# Mutating a nanobody against a bacterial thiamine-binding protein domain-containing protein

Target sequence: MKVMIQVSVYPLGTEKIGERVMEAIQAISDMGLETFTNPMSTTISCELEDGLEALGKMYRAIGQDGKAIMNVTVSNACG

Starting nanobody, numbered sequentially along the chain: QVQLVESGGRLVQTGGSLRLSCAASGDTDSIFIVGWFRQAPGKEREFVAAILWSDGSPYYADSVAGRFTISRDNAKNTVALQMNSLKPEDTAIYYCAAHLGGVRGKLYGYWGQGTQVTVSS

In silico complex, binder last:
Amino acid sequence: MKVMIQVSVYPLGTEKIGERVMEAIQAISDMGLETFTNPMSTTISCELEDGLEALGKMYRAIGQDGKAIMNVTVSNACG
Amino acid sequence: QVQLVESGGRLVQTGGSLRLSCAASGDTDSIFIVGWFRQAPGKEREFVAAILWSDGSPYYADSVAGRFTISRDNAKNTVALQMNSLKPEDTAIYYCAAHLGGVRGKLYGYWGQGTQVTVSS
């Protein structure tokens, strides 16, 4: 099932937000995902199963070093 | 589109230092992240370090943390990788790669040709 996933991460309790965001991005950098990045979020176009795996990798990476919120929207309506 | 050219790779002795440079040209205003990757013979390409373009926040692989420093020079659209306390295990081809914002594509969709770093024992 093809989906688009919009994801934003919000590290909590740190002033080094950029480093935590990059940690999340590096966790999925080898998956070959089609993405569109803007200042507020990254949108991933993928098979559902690959997208769910990516979200898990991202959250485990930033969550093991502190508290964080991950906001996710999943849609199959874009194609 | 962005073009990336690495330079500075050479032979150095164990314990030595080396500075790599990555010059970016083209649509550099769209750069979101620049990263360094490396590939040793017979091994898969691995992440080394990355820098967030907007504020200069760095991120390092555990294997290089404390020895390598990534930085950028906005005036010249260049990213540097300072490599200290080099080990034979650091021997690899080093690649500069970029992730652009506002463009549909793969993470790290733009790559340089690579520069060889050899650390002798």
């Amino acid at each position: 099932m093809k989906v688009m996933i919009q994801v934003s991460v919000y590290p909590l309790g740190t002033e080094k937000i950029g480093e935590r965001v990059m940690e999340a991005i590096q966790a999925i950098s080898d998956m070959g995902l089609e993405t569109f990045t803007n200042p507020m979020s990254t949108t991933i176009s993928c098979e559902l199963e690959d997208g769910l795996e990516a979200l898990g990798k991202m959250y485990r990476a930033i969550g093991q070093d502190g508290k964080a919120i991950m906001n996710v929207t999943v849609s199959n309506a874009c194609g | 589109q962005v073009q990336l050219v690495e330079s500075g790779g050479r032979l150095v002795q164990t314990g030595g230092s080396l500075r790599l440079s990555c010059a970016a040209s083209g649509d550099t205003d769209s750069i979101f992240i620049v990263g360094w990757f490396r590939q040793a013979p017979g091994k898969e390409r691995e992440f080394v370090a990355a820098i967030l373009w907007s504020d200069g926040s760095p991120y390092y692989a555990d294997s290089v943390a404390g020895r390598f420093t990534i930085s950028r020079d906005n005036a010249k659209n260049t990213v540097a990788l300072q490599m200290n306390s080099l080990k034979p295990e650091d021997t690899a081809i080093y690649y500069c790669a970029a992730h652009l914002g506002g463009v549909r594509g793969k993470l790290y969709g733009y790559w340089g040709q690579g520069t060889q770093v050899t650390v002798s024992s």

Nothing was measured in a lab: all structures and outcomes here are computed predictions.

## Gly102 to Trp, Leu107 to Ile

The first variant put tryptophan in place of Gly102 and isoleucine in place of Leu107, both in CDR3. The glycine had shared a backbone hydrogen bond with the target's Thr37, and the leucine had rested on its Ile28, Ser29 and Thr35.

These mutations reinforced the predicted interaction, and the variant replaced the starting design as the reference for comparison. Trp102 kept the bond and covered the target's Asn38 and Pro39, while Ile107 added its Ile25. Either may have helped by burying more surface.

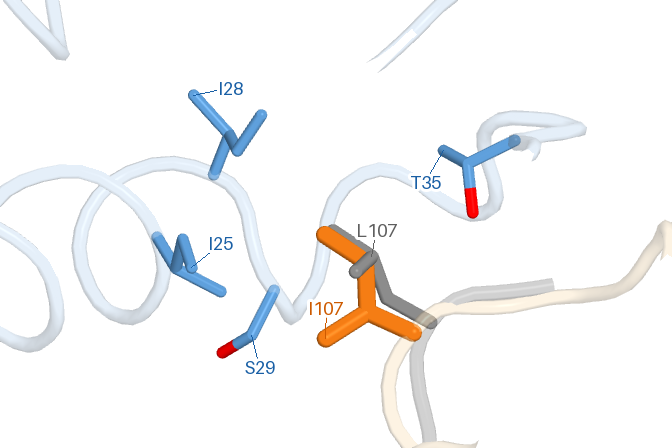
Isoleucine in place of Leu107, with the old side chain gray, the new one orange, and target Ile25, Ile28, Ser29 and Thr35 blue. Here and below, any dashes link polar atoms that lie close in one sampled model; only those that persist from model to model count as bonds in the text.

## Phe32 to Trp, Tyr108 to Trp

Tryptophan went in place of both Phe32 in CDR1, which lay against the target's Thr37, and Tyr108 in CDR3, which hydrogen-bonded to its Gln26 and touched Ser29.

Predicted binding was reduced, and the reference stood. The larger rings kept the Thr37 contact and Gln26 bond but lost Ser29. Which mutation did the harm was unclear.

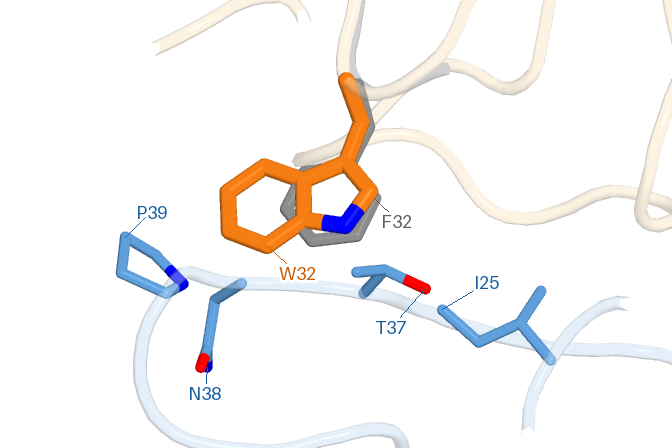
Tryptophan in place of Phe32, with target Ile25, Thr37, Asn38 and Pro39.

## Ala50 to Trp, Lys106 to Thr

Next came tryptophan in place of Ala50, a CDR2 residue that grazed the target's Met22, and threonine in place of Lys106, which touched its Gly32.

Against the reference, the computed outcome was strongly negative, and both were dropped. No reliable binding arrangement emerged, so crowding by the large indole was only a guess.

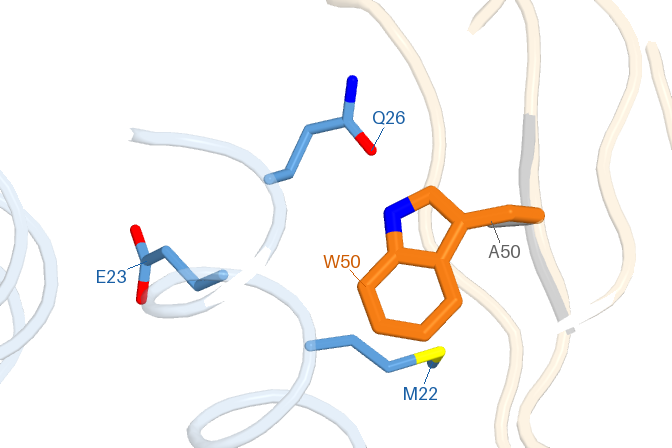
Tryptophan in place of Ala50, laid onto the earlier pose, with target Met22, Glu23 and Gln26.

## Ile33 to Val, Gly105 to Leu

This variant had valine in place of Ile33, which sat on the target's Met22 and Ile25, and leucine in place of Gly105, whose backbone hydrogen-bonded to its Glu34 and Thr35.

The modelled interface was much less stable, and neither was kept. The nanobody could not be placed with confidence. Glycine lets a backbone approach closely and bend unusually, which pairing with the target's strand may have required.

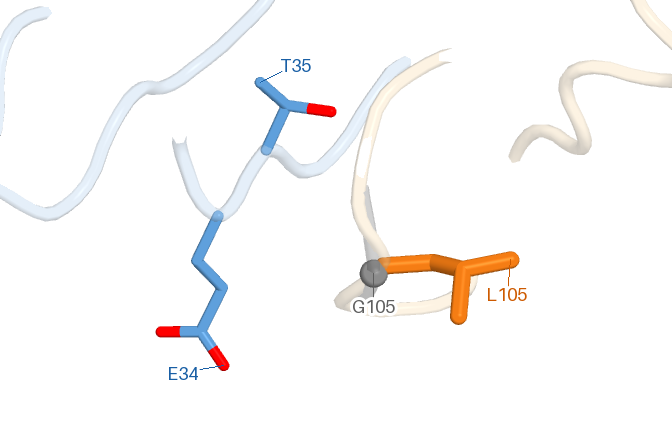
Leucine in place of Gly105, with target Glu34 and Thr35.

## Ala50 to Met, Tyr108 to Lys

Methionine in place of Ala50, at the fringe of the target's Met22, came with lysine in place of Tyr108, the partner of its Gln26 and Ser29.

With these mutations, predicted binding weakened sharply, so the reference stayed. The complex had no dependable geometry. Extra bulk at 50 or loss of the ring at 108 could each have been responsible.

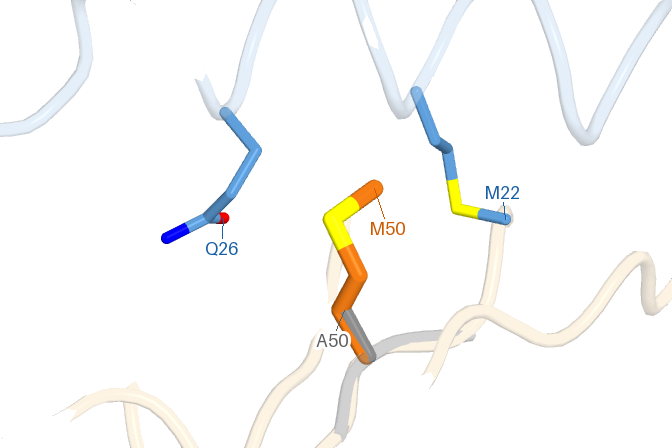
Methionine in place of Ala50, superposed on the earlier pose, with target Met22 and Gln26.

## Trp102 to Gln, Gly105 to Asn

Glutamine went in place of Trp102, which bonded to the target's Thr37 and covered Asn38 and Pro39, and asparagine in place of Gly105, which bonded to its Glu34 and Thr35.

The pair severely undermined the predicted interaction and was discarded. No trustworthy arrangement was found. Asparagine often mimics glycine's backbone angles, so lack of room at 105 was one possibility, though Gln102 may have contributed.

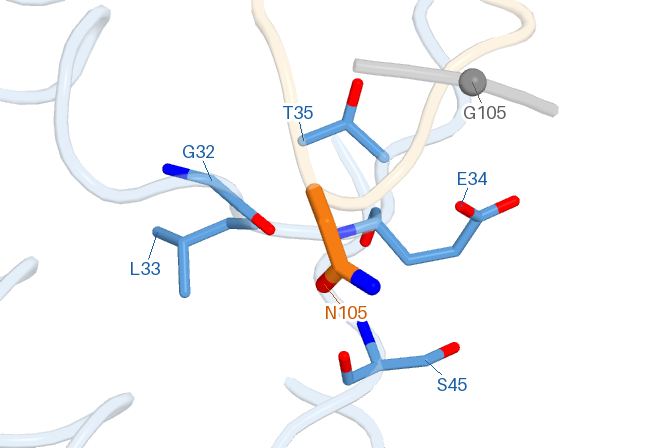
Asparagine in place of Gly105, laid onto the earlier pose, with target Leu33, Glu34 and Thr35.

## Tyr59 to Trp, Ile107 to Leu

Tryptophan in place of Tyr59, which lay along the target's helix at Met22, Glu23 and Gln26, accompanied leucine in place of Ile107, which touched its Ile25, Ile28, Ser29 and Thr35.

Computed binding was reduced, leaving the reference unchanged. Trp59 had the same neighbours, while Leu107 lost the target's Thr35. Isoleucine's branching may have fitted better, although the contacts, some gained elsewhere, did not settle it.

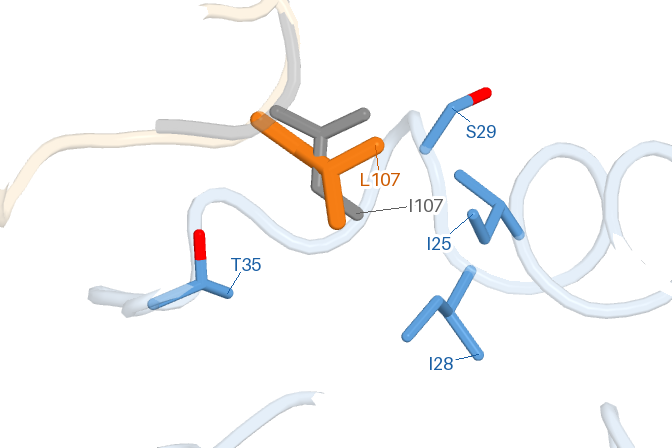
Leucine in place of Ile107, with target Ile25, Ile28, Ser29 and Thr35.

## Ala50 to Val, Ile51 to Leu

Valine went in place of Ala50 and leucine in place of Ile51. Both CDR2 residues had only brushed the target's Met22.

The computed result fell far below the reference, and the variant was set aside. Its placement on the target was uncertain. Such marginal contacts did not explain the loss; the mutations may have disturbed the nanobody's own packing.

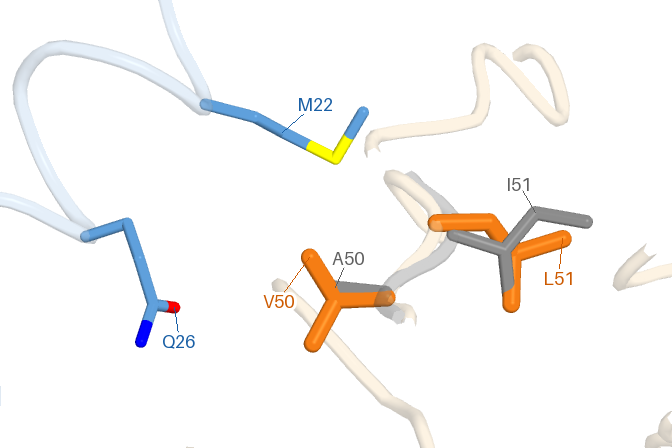
Valine and leucine in place of Ala50 and Ile51, superposed on the earlier pose, with target Met22 and Gln26.

## Ser57 to Lys, Gly105 to Ile

Lysine in place of Ser57, which touched the target's Gly18, was paired with isoleucine in place of Gly105, the backbone partner of its Glu34 and Thr35.

The interface was predicted to be far less stable, and the reference held. No convincing complex formed. As with leucine and asparagine, a side chain at 105 may have obstructed backbone pairing, though the lysine could not be cleared.

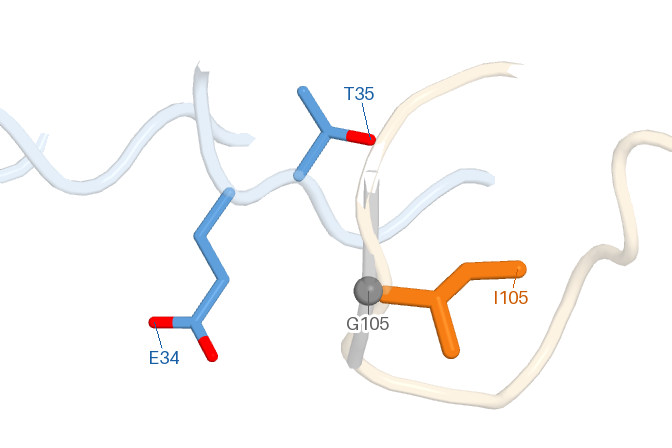
Isoleucine in place of Gly105, with target Glu34 and Thr35.

## Trp102 to Tyr, Lys106 to Phe

This variant carried tyrosine in place of Trp102, which spanned the target's Thr37 to Pro39, and phenylalanine in place of Lys106, next to its Gly32.

With these, modelled binding weakened greatly, and neither went forward. There was no reliable structure to inspect. Lys106 lay between two CDR3 anchors, so replacing it may have unsettled the loop, but the tyrosine's part was unknown.

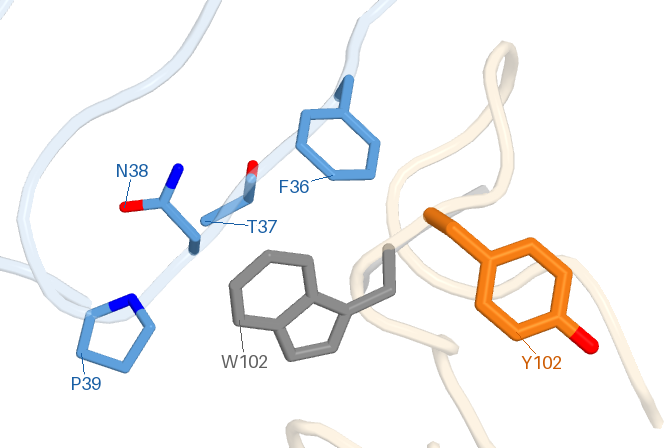
Tyrosine in place of Trp102, with target Phe36 through Pro39.

## Leu52 to Met, Trp102 to Gly

Methionine went in place of Leu52, which rested on the target's Met22, and glycine in place of Trp102, removing the ring over its Asn38 and Pro39.

The predicted interaction was essentially undisturbed, and the reference was retained. Met52 reached the target's Gly18 and Val21 as well, while Gly102 kept only the Thr37 backbone bond. A gain may have offset a loss, or the ring may have mattered little.

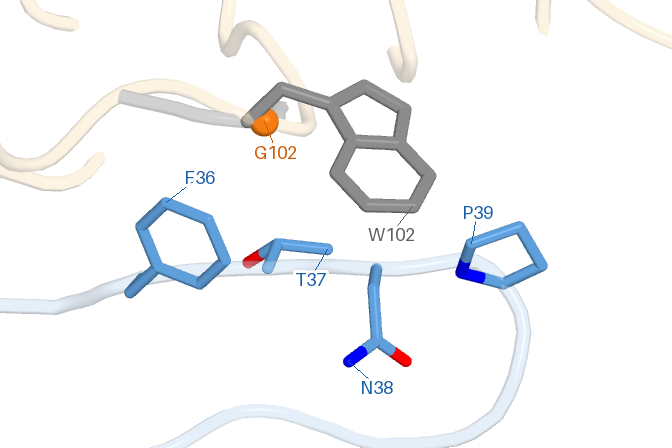
Glycine in place of Trp102, with target Phe36 through Pro39.

## Gly101 to Leu, Val103 to Thr

Leucine in place of Gly101 came with threonine in place of Val103. The glycine had just skimmed the target's Thr37, and the valine its Thr35 through Thr37.

Predicted binding improved, and this became the reference. Leu101 settled against the target's Thr37 and Asn38, Thr103 stayed peripheral, and the binder's Phe32 gained target Ile25. The leucine's added packing was the likelier cause, though it was not tested alone.

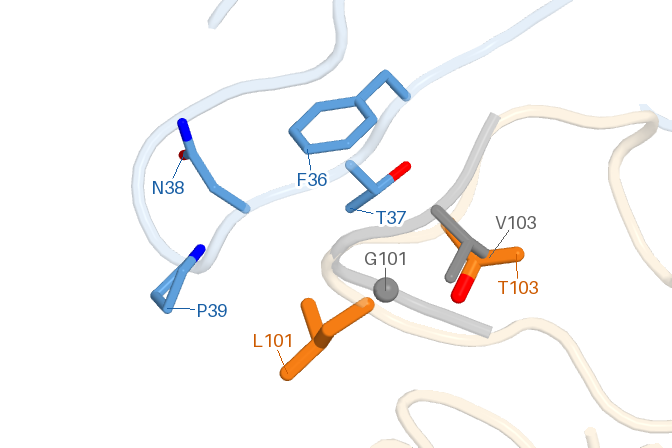
Leucine and threonine in place of Gly101 and Val103, with target Phe36 through Pro39.

## Leu52 to Phe, His99 to Thr

Phenylalanine went in place of Leu52, on the target's Met22, and threonine in place of His99, which hydrogen-bonded to its Thr37.

Relative to the reference, the computed outcome was negative, and both were rejected. Phe52 added the target's Gly18 and Val21, but Thr99 made no lasting contact. The binder's Phe32 and Ile107 also lost target Ile25, and its Ser57 lost target Gly18. The missing bond or a shifted fit could have been the cost.

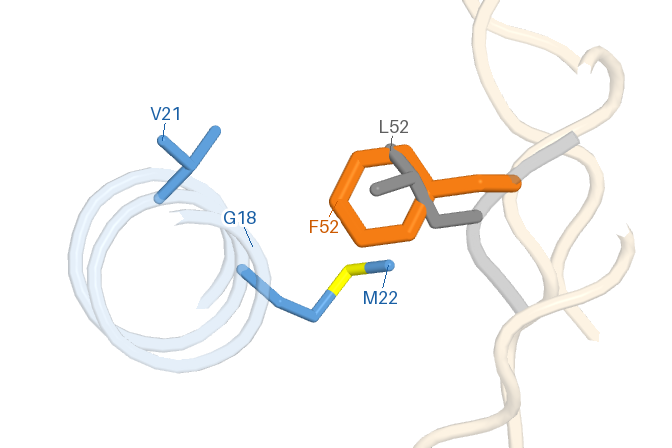
Phenylalanine in place of Leu52, with target Gly18, Val21 and Met22.

## Leu52 to Phe, Trp102 to Gly

Phenylalanine in place of Leu52, against the target's Met22, was now combined with glycine in place of Trp102, which covered its Phe36, Asn38 and Pro39 and bonded to Thr37.

The modelled interface was less stable, so the reference remained. Gly102 kept only its backbone bond. Phe52 again reached the target's Gly18 and Val21, and the same contacts vanished elsewhere. This suggested that a rigid ring at 52 displaced its neighbours where flexible methionine had not.

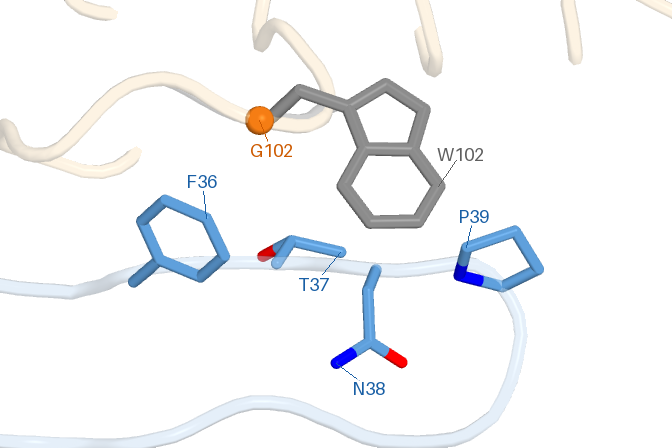
Glycine in place of Trp102, beside target Phe36, Thr37, Asn38 and Pro39.

## Tyr59 to Gln, Thr103 to Ser

Glutamine went in place of Tyr59, over the target's Met22, Glu23 and Gln26, and serine in place of Thr103, which glanced off its Thr35 and Phe36.

With these mutations, predicted binding weakened, and they were not kept. Gln59 touched the same residues and Ser103 remained marginal, so the contacts explained little. Tyrosine's flat ring may simply have matched the helix better.

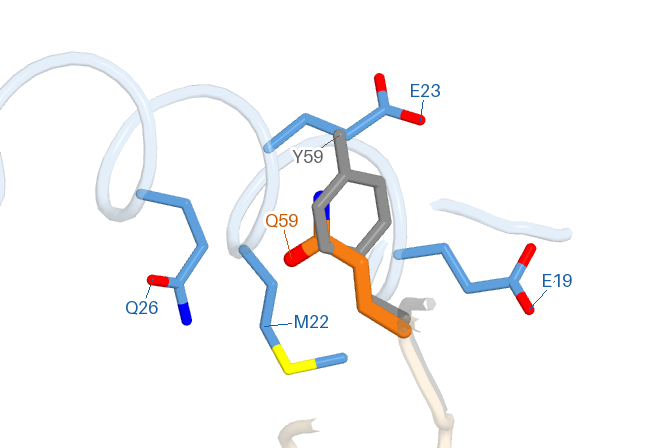
Glutamine in place of Tyr59, with target Glu19, Met22, Glu23 and Gln26.

## Ser57 to Glu, Tyr108 to Trp

Glutamate in place of Ser57, which touched the target's Gly18, joined tryptophan in place of Tyr108, which bonded to its Gln26 and leaned on Gln26 and Ser29.

The pair reinforced the predicted interaction, giving a new reference. Glu57 lay against the target's Lys16, Gly18 and Glu19 and hydrogen-bonded to the backbone of the latter two. A carboxylate suits the free amide groups at the start of a helix. Trp108 kept only the Gln26 bond and had appeared in a weaker variant, so glutamate was the likelier contributor, though not isolated.

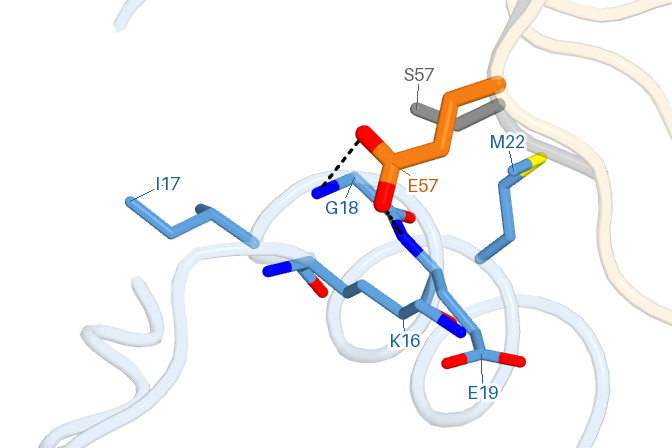
Glutamate in place of Ser57, with target Lys16, Gly18 and Glu19.

## Ala50 to Ser, Leu101 to Arg

Serine went in place of Ala50, at the edge of the target's Met22, and arginine in place of Leu101, which lay on its Thr37 and Asn38.

Predicted binding was greatly reduced, and the reference stood. Ser50 hydrogen-bonded to the target's Gln26 and Ser29, while Arg101 found no stable partner. The binder's His99 and Ile107 lost target Ile25 and Ser29, respectively. The nanobody had apparently shifted, and the new bonds did not compensate.

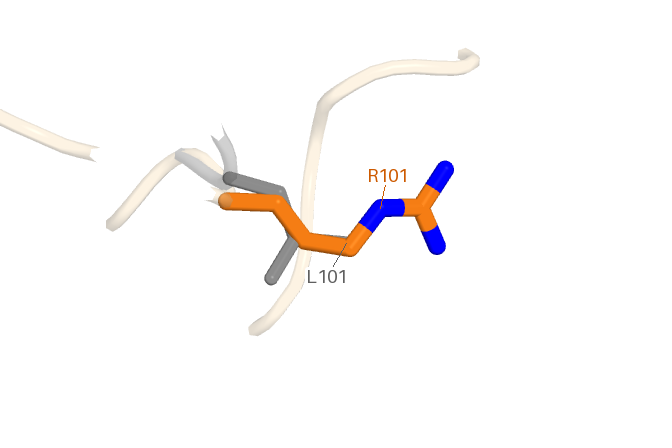
Arginine in place of Leu101, with the old binder laid onto the new pose and no target residue close enough to draw.

## Tyr59 to Glu, Leu101 to Val

Glutamate in place of Tyr59, which covered the target's Glu19, Met22 and Glu23, came with valine in place of Leu101, on its Thr37 and Asn38.

Against the reference, the computed outcome was strongly negative, and neither was adopted. Glu59 lost the target's Glu19 and brought a negative charge close to its Glu23, while the shorter Val101 lost its Asn38. Repulsion and reduced packing probably both counted.

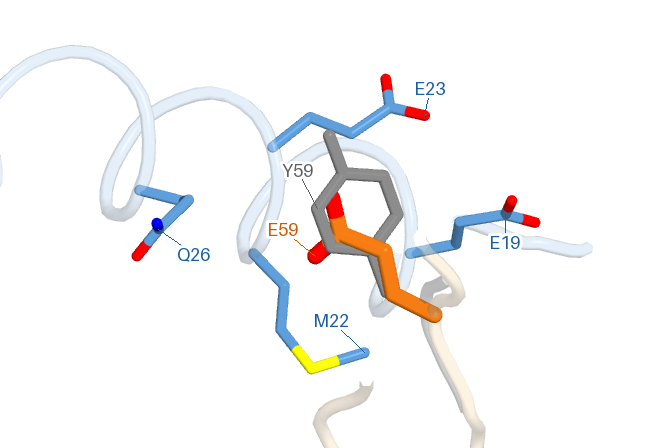
Glutamate in place of Tyr59, with target Glu19, Met22, Glu23 and Gln26.

## The final design and what the target wants

The best design carried Glu57, Leu101, Trp102, Thr103, Ile107 and Trp108. It was predicted to bind far better than the start, with a confidently modelled interface.

Final sequence: QVQLVESGGRLVQTGGSLRLSCAASGDTDSIFIVGWFRQAPGKEREFVAAILWSDGEPYYADSVAGRFTISRDNAKNTVALQMNSLKPEDTAIYYCAAHLLWTRGKIWGYWGQGTQVTVSS

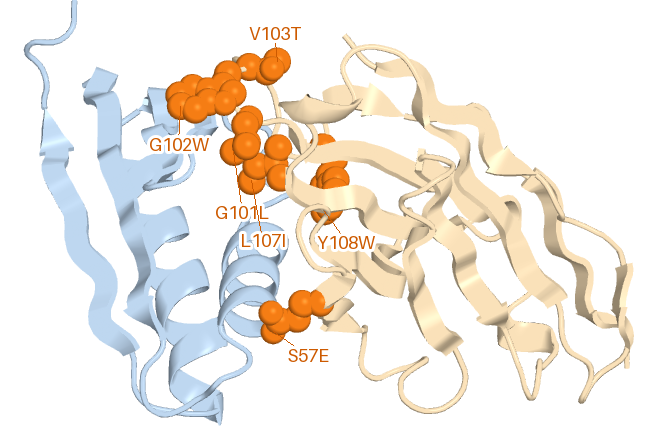
The final complex, with the target pale blue, the binder pale orange and the side chains that differ from the start as orange spheres.

Since mutations came in pairs, preferences at single positions were inferences. Along the target's strand, the predictions favored CDR3 backbone bonds from Gly105 to Thr35 and from position 102 to Thr37, supported by His99's bond to Thr37. Leucine at 101 and, less certainly, tryptophan at 102 supplied packing over the target's Phe36 to Pro39.

Along the target's helix, they favored glutamate at 57 for the backbone of Gly18 and Glu19, leucine or possibly methionine at 52 for Met22, and tyrosine at 59 across Glu19, Met22 and Glu23. Isoleucine at 107 suited the patch around the target's Ile25 and Ile28, and an aromatic hydrogen-bonding residue at 108 suited its Gln26.

The predictions argued against any side chain at binder position 105, replacing Ala50 or Lys106, phenylalanine at 52, arginine or valine at 101, and a negative charge at 59 beside the target's Glu23.